The site on this CBS domain-containing protein from Gammaproteobacteria posed a problem of mixed chemistry. Its loops presented a phenylalanine and several aliphatic side chains among histidines, acids and arginines, so a binder had to cover nonpolar surface while accommodating the polar groups around it.

Target sequence: MRHMPTVTEMMTAFPVHVEEAISLDDALHLMKEHRCHHLPVLNHHDVVGLLTLADIELARQPGHSARDIKELTVGDMCQRSVPQVDLHIRLDVVLDMMADEGLDAVLIMRHDRLAGILTAQDACRGFAHWLKKEYLPDNDPSVA

Starting minibinder, 87 residues: MSRAEAERVFGAQIEEALRRLRAIRADPLADSATLAYVRLLEGFLSGDDLDLLDLDDPAVQRAMARYLERVARYIDRVERELRRRRQ

Structure prediction before any mutation:
């Protein structure tokens, strides 16, 4: 435990993002192609929201089937209130915030510009990697 | 890396990525989702957002390096797919 992992080390840097006018169908395609479930929504360089796979899934539920998913846009379904923190915030502070507030993702900002996204999945993957480095040395082939 | 070195290295990578993205955008076999994302990448890579990045900051440099590697892998995949469609 020489060094606490940073937000930059754990986050997805400069994530795939979309604008409000993009169709939900195209947004879903991007999520599949890039294996992500969260798309920051920008207007030019300003963060206006976050679209998640769950948001798209909600649009597909009975009661929403009266409209073709191709008729709905990112702007129609995205979350407008999105947690944002500075790139240099300590990782433990962000993780505590995510746990305490039940957040799936937090946008990572630098000088009022989007620098990354930290998802709960990123945190799990990052922590697993850290655990392996700290407790399961790579050069020791002994049976675990 | 120094700021000047980072600007030169990332600048070269960005210019190469933009050249390849423009070729993809002009390709009649590219589907609509590919074209949509290519346009977003072109806008981001050529836009003001990159000019305002704090390249003095090693954390920003590492984030940019990982991003540009991801972009390059995406372009490789699209180019490979387009070549396959021509067969």
């Amino acid at each position: 435990m020489r060094h606490m992992p940073t937000v930059t080390e754990m986050m997805t840097a400069f994530p795939v993002h979309v604008e409000e006018a993009i169709s939900l169908d195209d947004a879903l395609h991007l999520m599949k192609e890039h294996r992500c479930h969260h798309l920051p929504v920008l207007n030019h360089h300003d963060v206006v929201g976050l679209l998640t796979l769950a948001d798209i899934e909600l649009a597909r539920q009975p009661g929403h089937s009266a409209r073709d998913i191709k008729e709905l846009t990112v702007g129609d379904m995205c979350q407008r209130s999105v947690p944002q923190v500075d790139l240099h915030i300590r990782l433990d502070v962000v993780l505590d915030m995510m746990a305490d507030e039940g957040l799936d993702a937090v946008l990572i900002m630098r000088h009022d510009r989007l620098a990354g996204i930290l998802t709960a999945q990123d945190a799990c993957r990052g922590f697993a990697h850290w655990l392996k480095k700290e407790y399961l040395p790579d050069n020791d082939p002994s049976v675990a | 890396m120094s700021r000047a070195e980072a600007e030169r290295v990332f600048g070269a990578q960005i210019e190469e990525a933009l050249r390849r993205l423009r070729a993809i955008r002009a390709d009649p076999l590219a589907d609509s989702a590919t074209l949509a994302y290519v346009r977003l990448l072109e806008g981001f890579l050529s836009g003001d957002d990159l000019d305002l990045l704090d390249l003095d900051d090693p954390a920003v440099q590492r984030a940019m390096a990982r991003y540009l590697e991801r972009v390059a892998r995406y372009i490789d995949r699209v180019e490979r797919e387009l070549r396959r469609r021509r067969q």

All structures and effects described here were computed rather than measured, and real binding may differ. In the starting design, helix 2, helix 3 and the loop between them faced the target. Each mutant was made from the incumbent, the best design up to that point, and compared with it. Mutations were always in the binder.

Ala4→Glu changed a helix 1 residue that had no steady contact with the target. The mutation was predicted to be neutral. Glutamate found no partner either, and the position probably lay too far from the interface for its charge to matter.

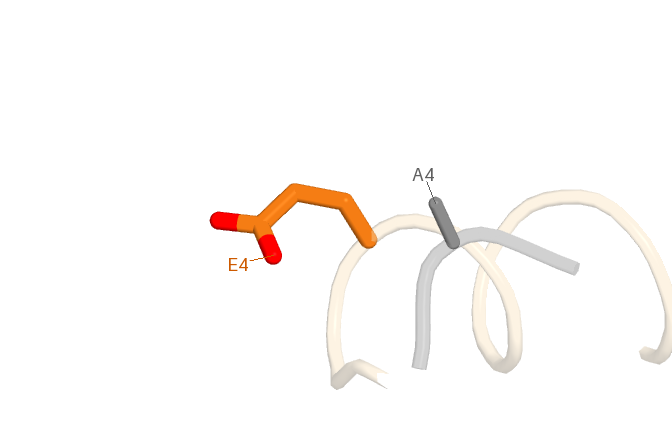
Ala4→Glu, with the old side chain gray and the new one orange; target residues, blue in close-ups, are too distant to appear here. The close-ups each come from a single predicted structure, whose polar contacts are dashed; the discussion ignores those that don't recur across predictions.

Ala63→Leu + Tyr67→Val altered helix 3, where the alanine grazed target Thr8, Ala13 and Phe14 and the tyrosine rested against Phe14. Predicted affinity decreased. Both new side chains met target Ala13, and Val67 still reached Phe14, but binder Leu53 lost Phe14 and binder Tyr74 lost target Glu33. Valine may have been a poor substitute for a broad aromatic ring, though this pair alone could not assign the blame.

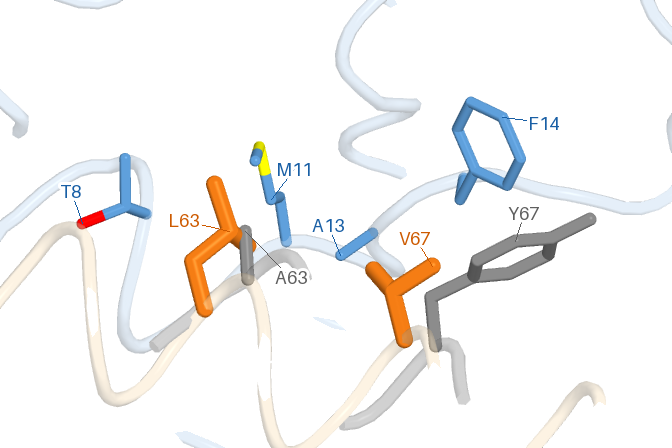
Ala63→Leu + Tyr67→Val with target Thr8, Met11, Ala13 and Phe14.

Tyr74→Leu replaced a helix 3 ring that lay against target Glu33 and His34. It was predicted to be strongly deleterious. The mutant could not be placed reliably on the target, which left no contacts to interpret. Leucine plausibly lacked the reach and flat face that tyrosine offered this polar stretch of target helix.

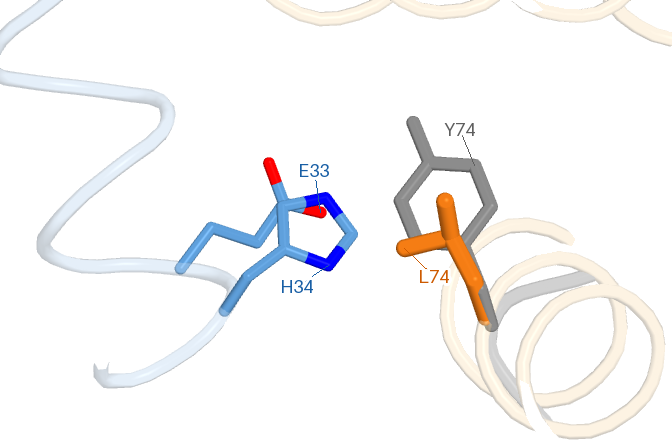
Tyr74→Leu with target Glu33 and His34.

Tyr67→Asp put a short acid in place of the helix 3 ring adjoining target Phe14. Predicted affinity decreased sharply, and no dependable binding mode emerged. A carboxylate is costly to bury beside a phenyl ring, and together with the earlier valine mutant, this suggested that the position needed a large, mostly nonpolar surface.

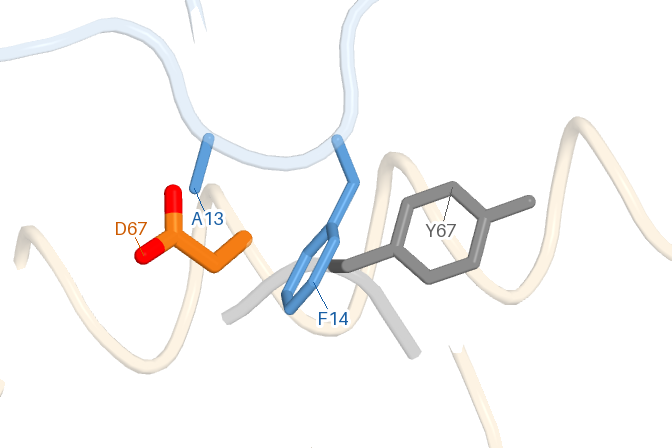
Tyr67→Asp beside target Ala13 and Phe14.

Ala33→Lys + Met64→Gln changed a helix 2 residue touching target His29 and a helix 3 residue touching target Phe14. The pair was predicted to be highly deleterious, and the binder's placement became uncertain. Lysine might have crowded a close approach between helices, or glutamine might have weakened the nonpolar cover over Phe14; the two effects could not be separated.

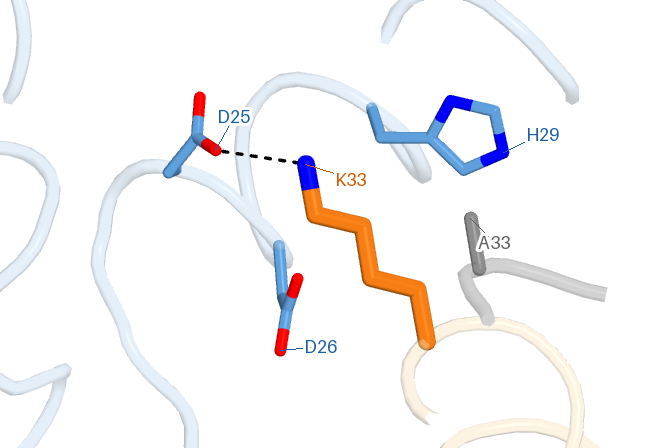
Ala33→Lys with target Asp25, Asp26 and His29.

Phe44→Leu + Asp49→Asn involved a helix 2 ring that contacted target Phe14 and His17, and a loop acid that touched target His45 and formed a salt bridge with Arg113. Predicted affinity was essentially unchanged. Leu44 only brushed His17, while Asn49 held Arg113 through a hydrogen bond. Binder Leu53 gained target Leu87, binder Arg66 bonded to the backbone of target Glu9, and binder Leu40 lost target Val18. These gains and losses may have offset one another.

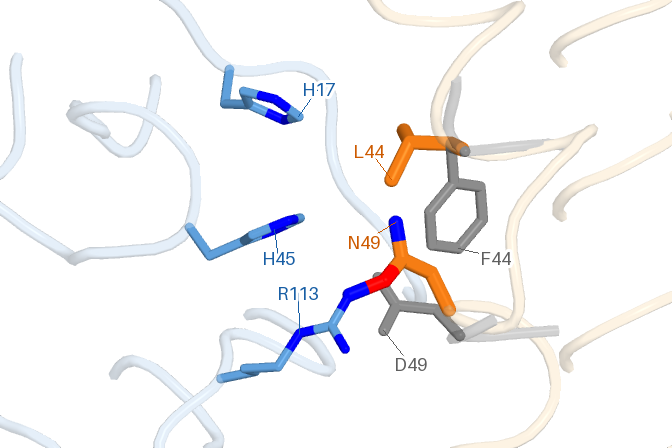
Phe44→Leu + Asp49→Asn with target His17, His45 and Arg113.

Val78→Asn placed an amide at a helix 3 position in faint contact with target Glu33. The predicted effect was neutral. Asparagine made no lasting contact, and binder Tyr74 slipped off Glu33, suggesting that packing against this glutamate contributed little.

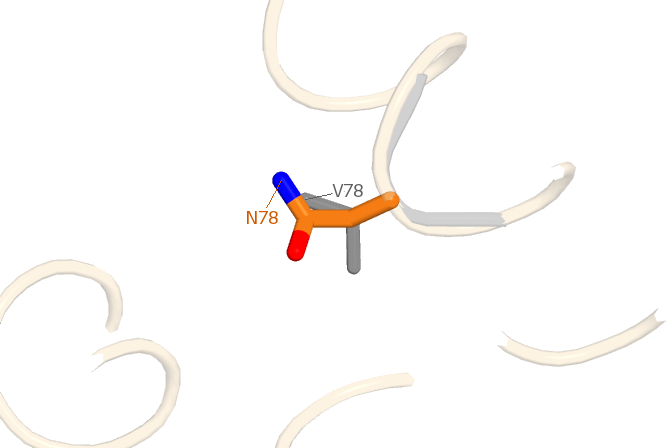
Val78→Asn, with no target residue near enough to draw.

Val78→Arg exchanged the same valine, at the fringe of target Glu33, for a long cation. Predicted affinity stayed about level, and the starting design remained the incumbent. Arg78 did form a salt bridge with Glu33, but ion pairs at an interface's edge often only repay the cost of shedding water, which may have been the case here.

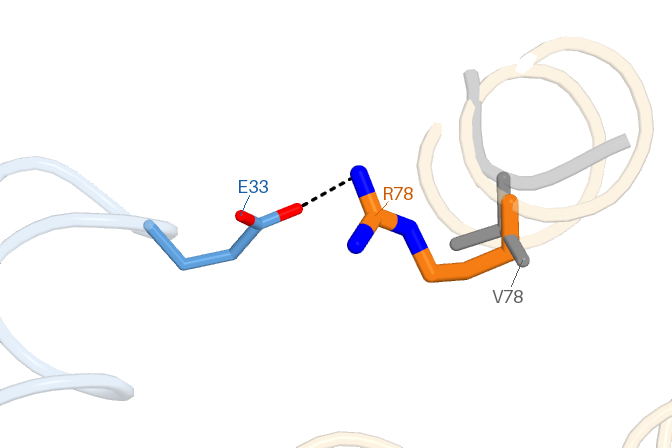
Val78→Arg beside target Glu33.

Asp51→Leu swapped an acid for a hydrophobic side chain at a loop position without steady target contact. Predicted affinity increased greatly, and this mutant became the incumbent. Leu51 made no steady contact either. Nearby, binder Leu53 gained target Leu87, while binder Leu40 and Phe44 lost their packing with target Val18 and His17, respectively. The contacts did not explain so large a gain; an indirect effect on the shape or charge of this acidic loop was one possibility.

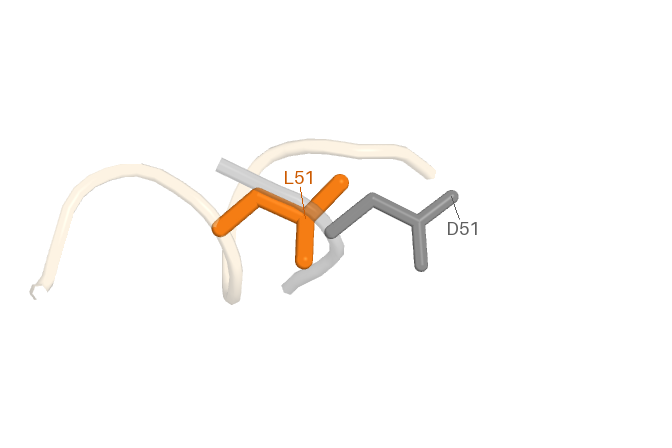
Asp51→Leu, with no target residue within drawing distance.

Leu40→Ala shortened a helix 2 side chain that, in the incumbent, only skimmed target His17. The mutation was predicted to be beneficial and was carried forward alongside Leu51. The binder shifted, with Ala40 settling against target His17 and Val18 and making a backbone hydrogen bond to His17. Along the same helix, Ser32 hydrogen-bonded to target Asp26, Ala33 also met Asp26, and Ala36 reached target Ile22. Binder Leu50, Leu53 and Ala59 gave up target Phe14, Leu87 and Glu9, respectively. The smaller side chain apparently let helix 2 lie closer over several turns.

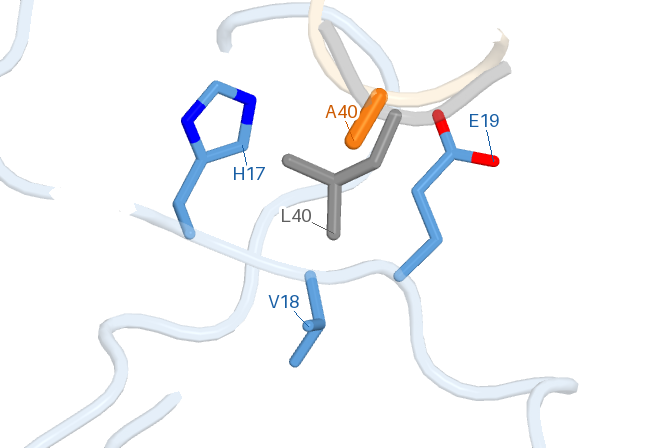
Leu40→Ala with target His17, Val18 and Glu19.

Val60→Gly removed a helix 3 side chain that lightly touched target Thr8 and Leu87. Predicted affinity hardly moved, so valine stayed. Gly60 still grazed Thr8, and binder Leu50, Leu52 and Ala59 picked up target Phe14, Arg110 and Glu9, respectively. Meanwhile, binder Ala40 lost its backbone hydrogen bond, and binder Asp54 lost its polar links to target His88 and Arg110. The trade appeared roughly even.

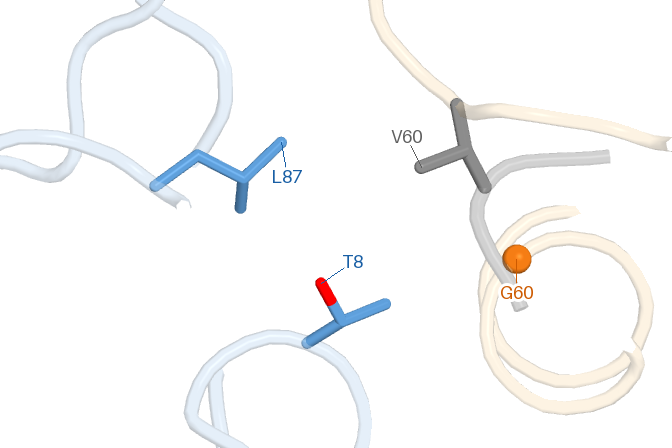
Val60→Gly with target Thr8 and Leu87.

Ala40→Phe introduced a ring where alanine sat against target His17 and Val18 and made a backbone hydrogen bond to the histidine. A large decrease in predicted affinity followed. Phe40 touched His17, but the binder moved, separating its Ser32, Ala36 and Phe44 from target Asp26, Ile22 and Phe14, respectively. New contacts from binder Asp57 to target His88 and Arg110, and from binder Ala59 to target Leu87, did not compensate. Since alanine outranked both leucine and phenylalanine, bulk here probably propped helix 2 away from the target.

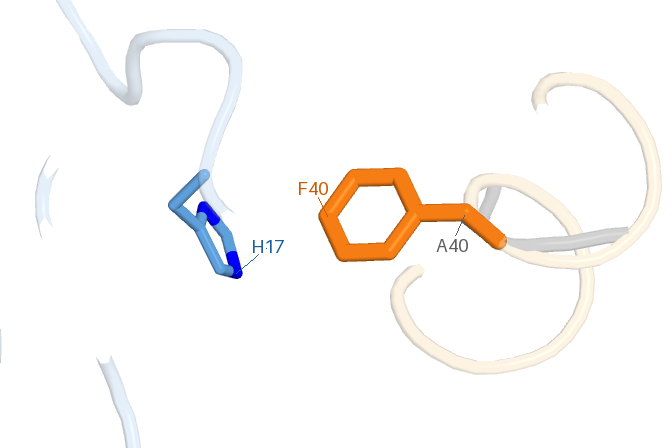
Ala40→Phe beside target His17.

Tyr37→Gln replaced a helix 2 ring spanning target Val16, Leu30 and His34. This was predicted to be deleterious. Glutamine retained only Leu30. Binder Ala33 lost target Asp26 and binder Tyr74 lost His34, although binder Ala63 gained target Phe14. A narrow, polar side chain seemed unable to cover the largely nonpolar patch that the ring had bridged.

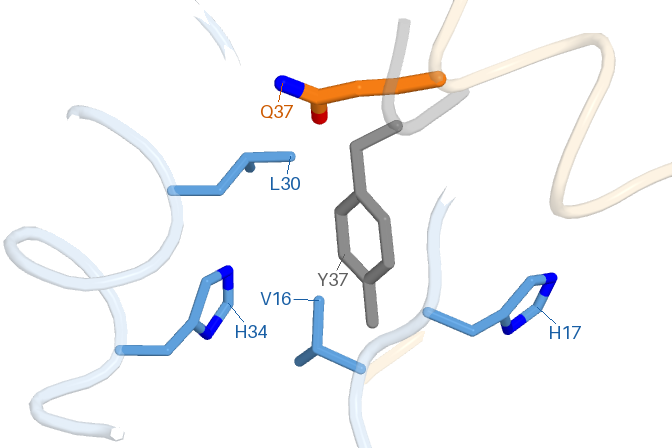
Tyr37→Gln with target Val16, His17, Leu30 and His34.

Ser32→Met changed the helix 2 residue that hydrogen-bonded to target Asp26. Predicted affinity decreased steeply. Methionine made only glancing contact with the aspartate, and new backbone hydrogen bonds from binder Gly43 and Ser46 to target His45 did not make up the difference. The carboxylate probably preferred a compact hydrogen-bond donor to a long thioether that could donate none.

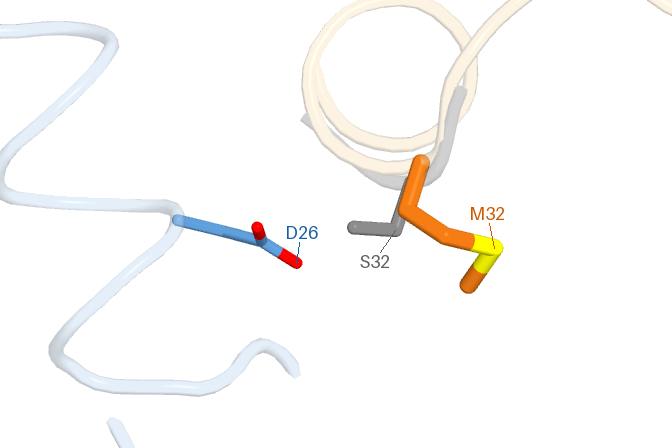
Ser32→Met beside target Asp26.

Ala63→Leu, now on its own, enlarged a helix 3 residue in marginal contact with target Ala13 and Phe14. It was predicted to be neutral and was not kept. Leucine leaned against target Thr8 without evident benefit. This tolerance pointed toward Tyr67→Val as the costly half of the earlier pair, although the incumbent had changed in between.

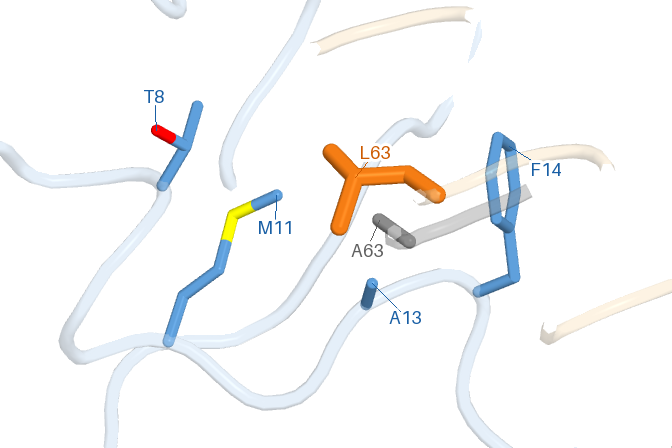
Ala63→Leu with target Thr8, Met11, Ala13 and Phe14.

Asp49→Pro + Val60→Gly replaced the loop acid that lay against target Arg113 in a salt bridge, and the helix 3 valine that brushed target Thr8 and Leu87. Predicted affinity increased, making this mutant the incumbent. Pro49 nestled against target Phe14, while Gly60 stayed in slight contact with Thr8. Arg113 found a hydrogen bond with the backbone of binder Gly47. Binder Asp54 and Ala59 gained packing with target His88 and Glu9, respectively, and binder Phe44 lost target Leu42. Because Val60→Gly alone had been neutral in the same background, proline was the likely source of the gain, perhaps by stiffening the loop and adding nonpolar cover, though it may have needed the glycine.

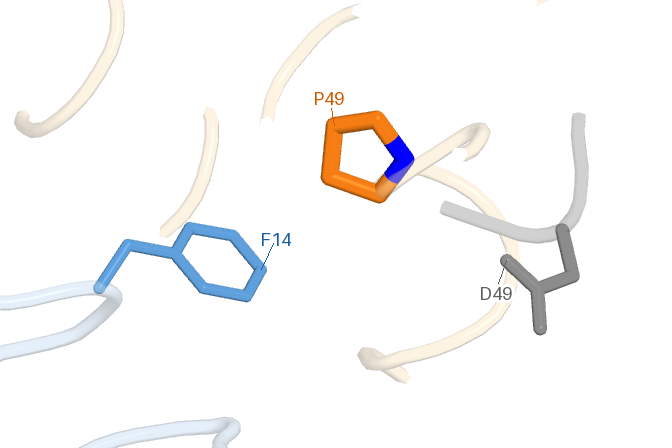
Asp49→Pro beside target Phe14.

That mutant was the best design overall. It carried Leu40→Ala + Asp49→Pro + Asp51→Leu + Val60→Gly, its predicted affinity was far above that of the start, and its interface was modelled with confidence.

Final sequence: MSRAEAERVFGAQIEEALRRLRAIRADPLADSATLAYVRALEGFLSGDPLLLLDLDDPAGQRAMARYLERVARYIDRVERELRRRRQ

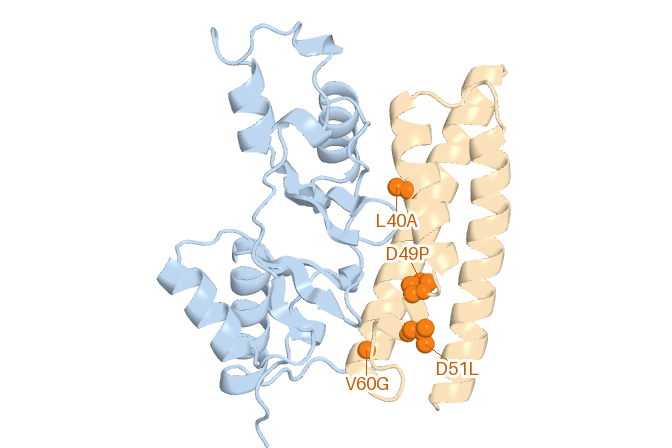
The whole final complex, with the target pale blue, the binder pale orange and the side chains that differ from the start as orange spheres.

Taken together, the predictions favored a binder that surrounded target Phe14 with nonpolar side chains, here Phe44, Pro49, Leu52, Leu53, Met64 and Tyr67. They preferred tyrosine to every replacement tried at binder position 67, at position 37 over target Val16, Leu30 and His34, and at position 74 beside His34. Along helix 2 they favored small residues that allowed a close approach, especially Ala40 at target His17 and the hydrogen-bonding Ser32 at target Asp26. In the binder's loop, Leu51 and Pro49, the latter tested only with Gly60, did better than the original aspartates.

Polar contacts completed the modelled interface: binder Arg70 met the backbone of target Ala13 and Phe14, and binder Asp54, Arg62 and Arg77 paired with target Arg110, Glu9 and Glu33, respectively. None of these binder residues was mutated, and an added salt bridge from position 78 brought no predicted gain. The predictions argued against bulk at binder position 40, a long nonpolar side chain at 32, lysine at 33 combined with glutamine at 64, and trading the interface tyrosines for smaller or more polar residues.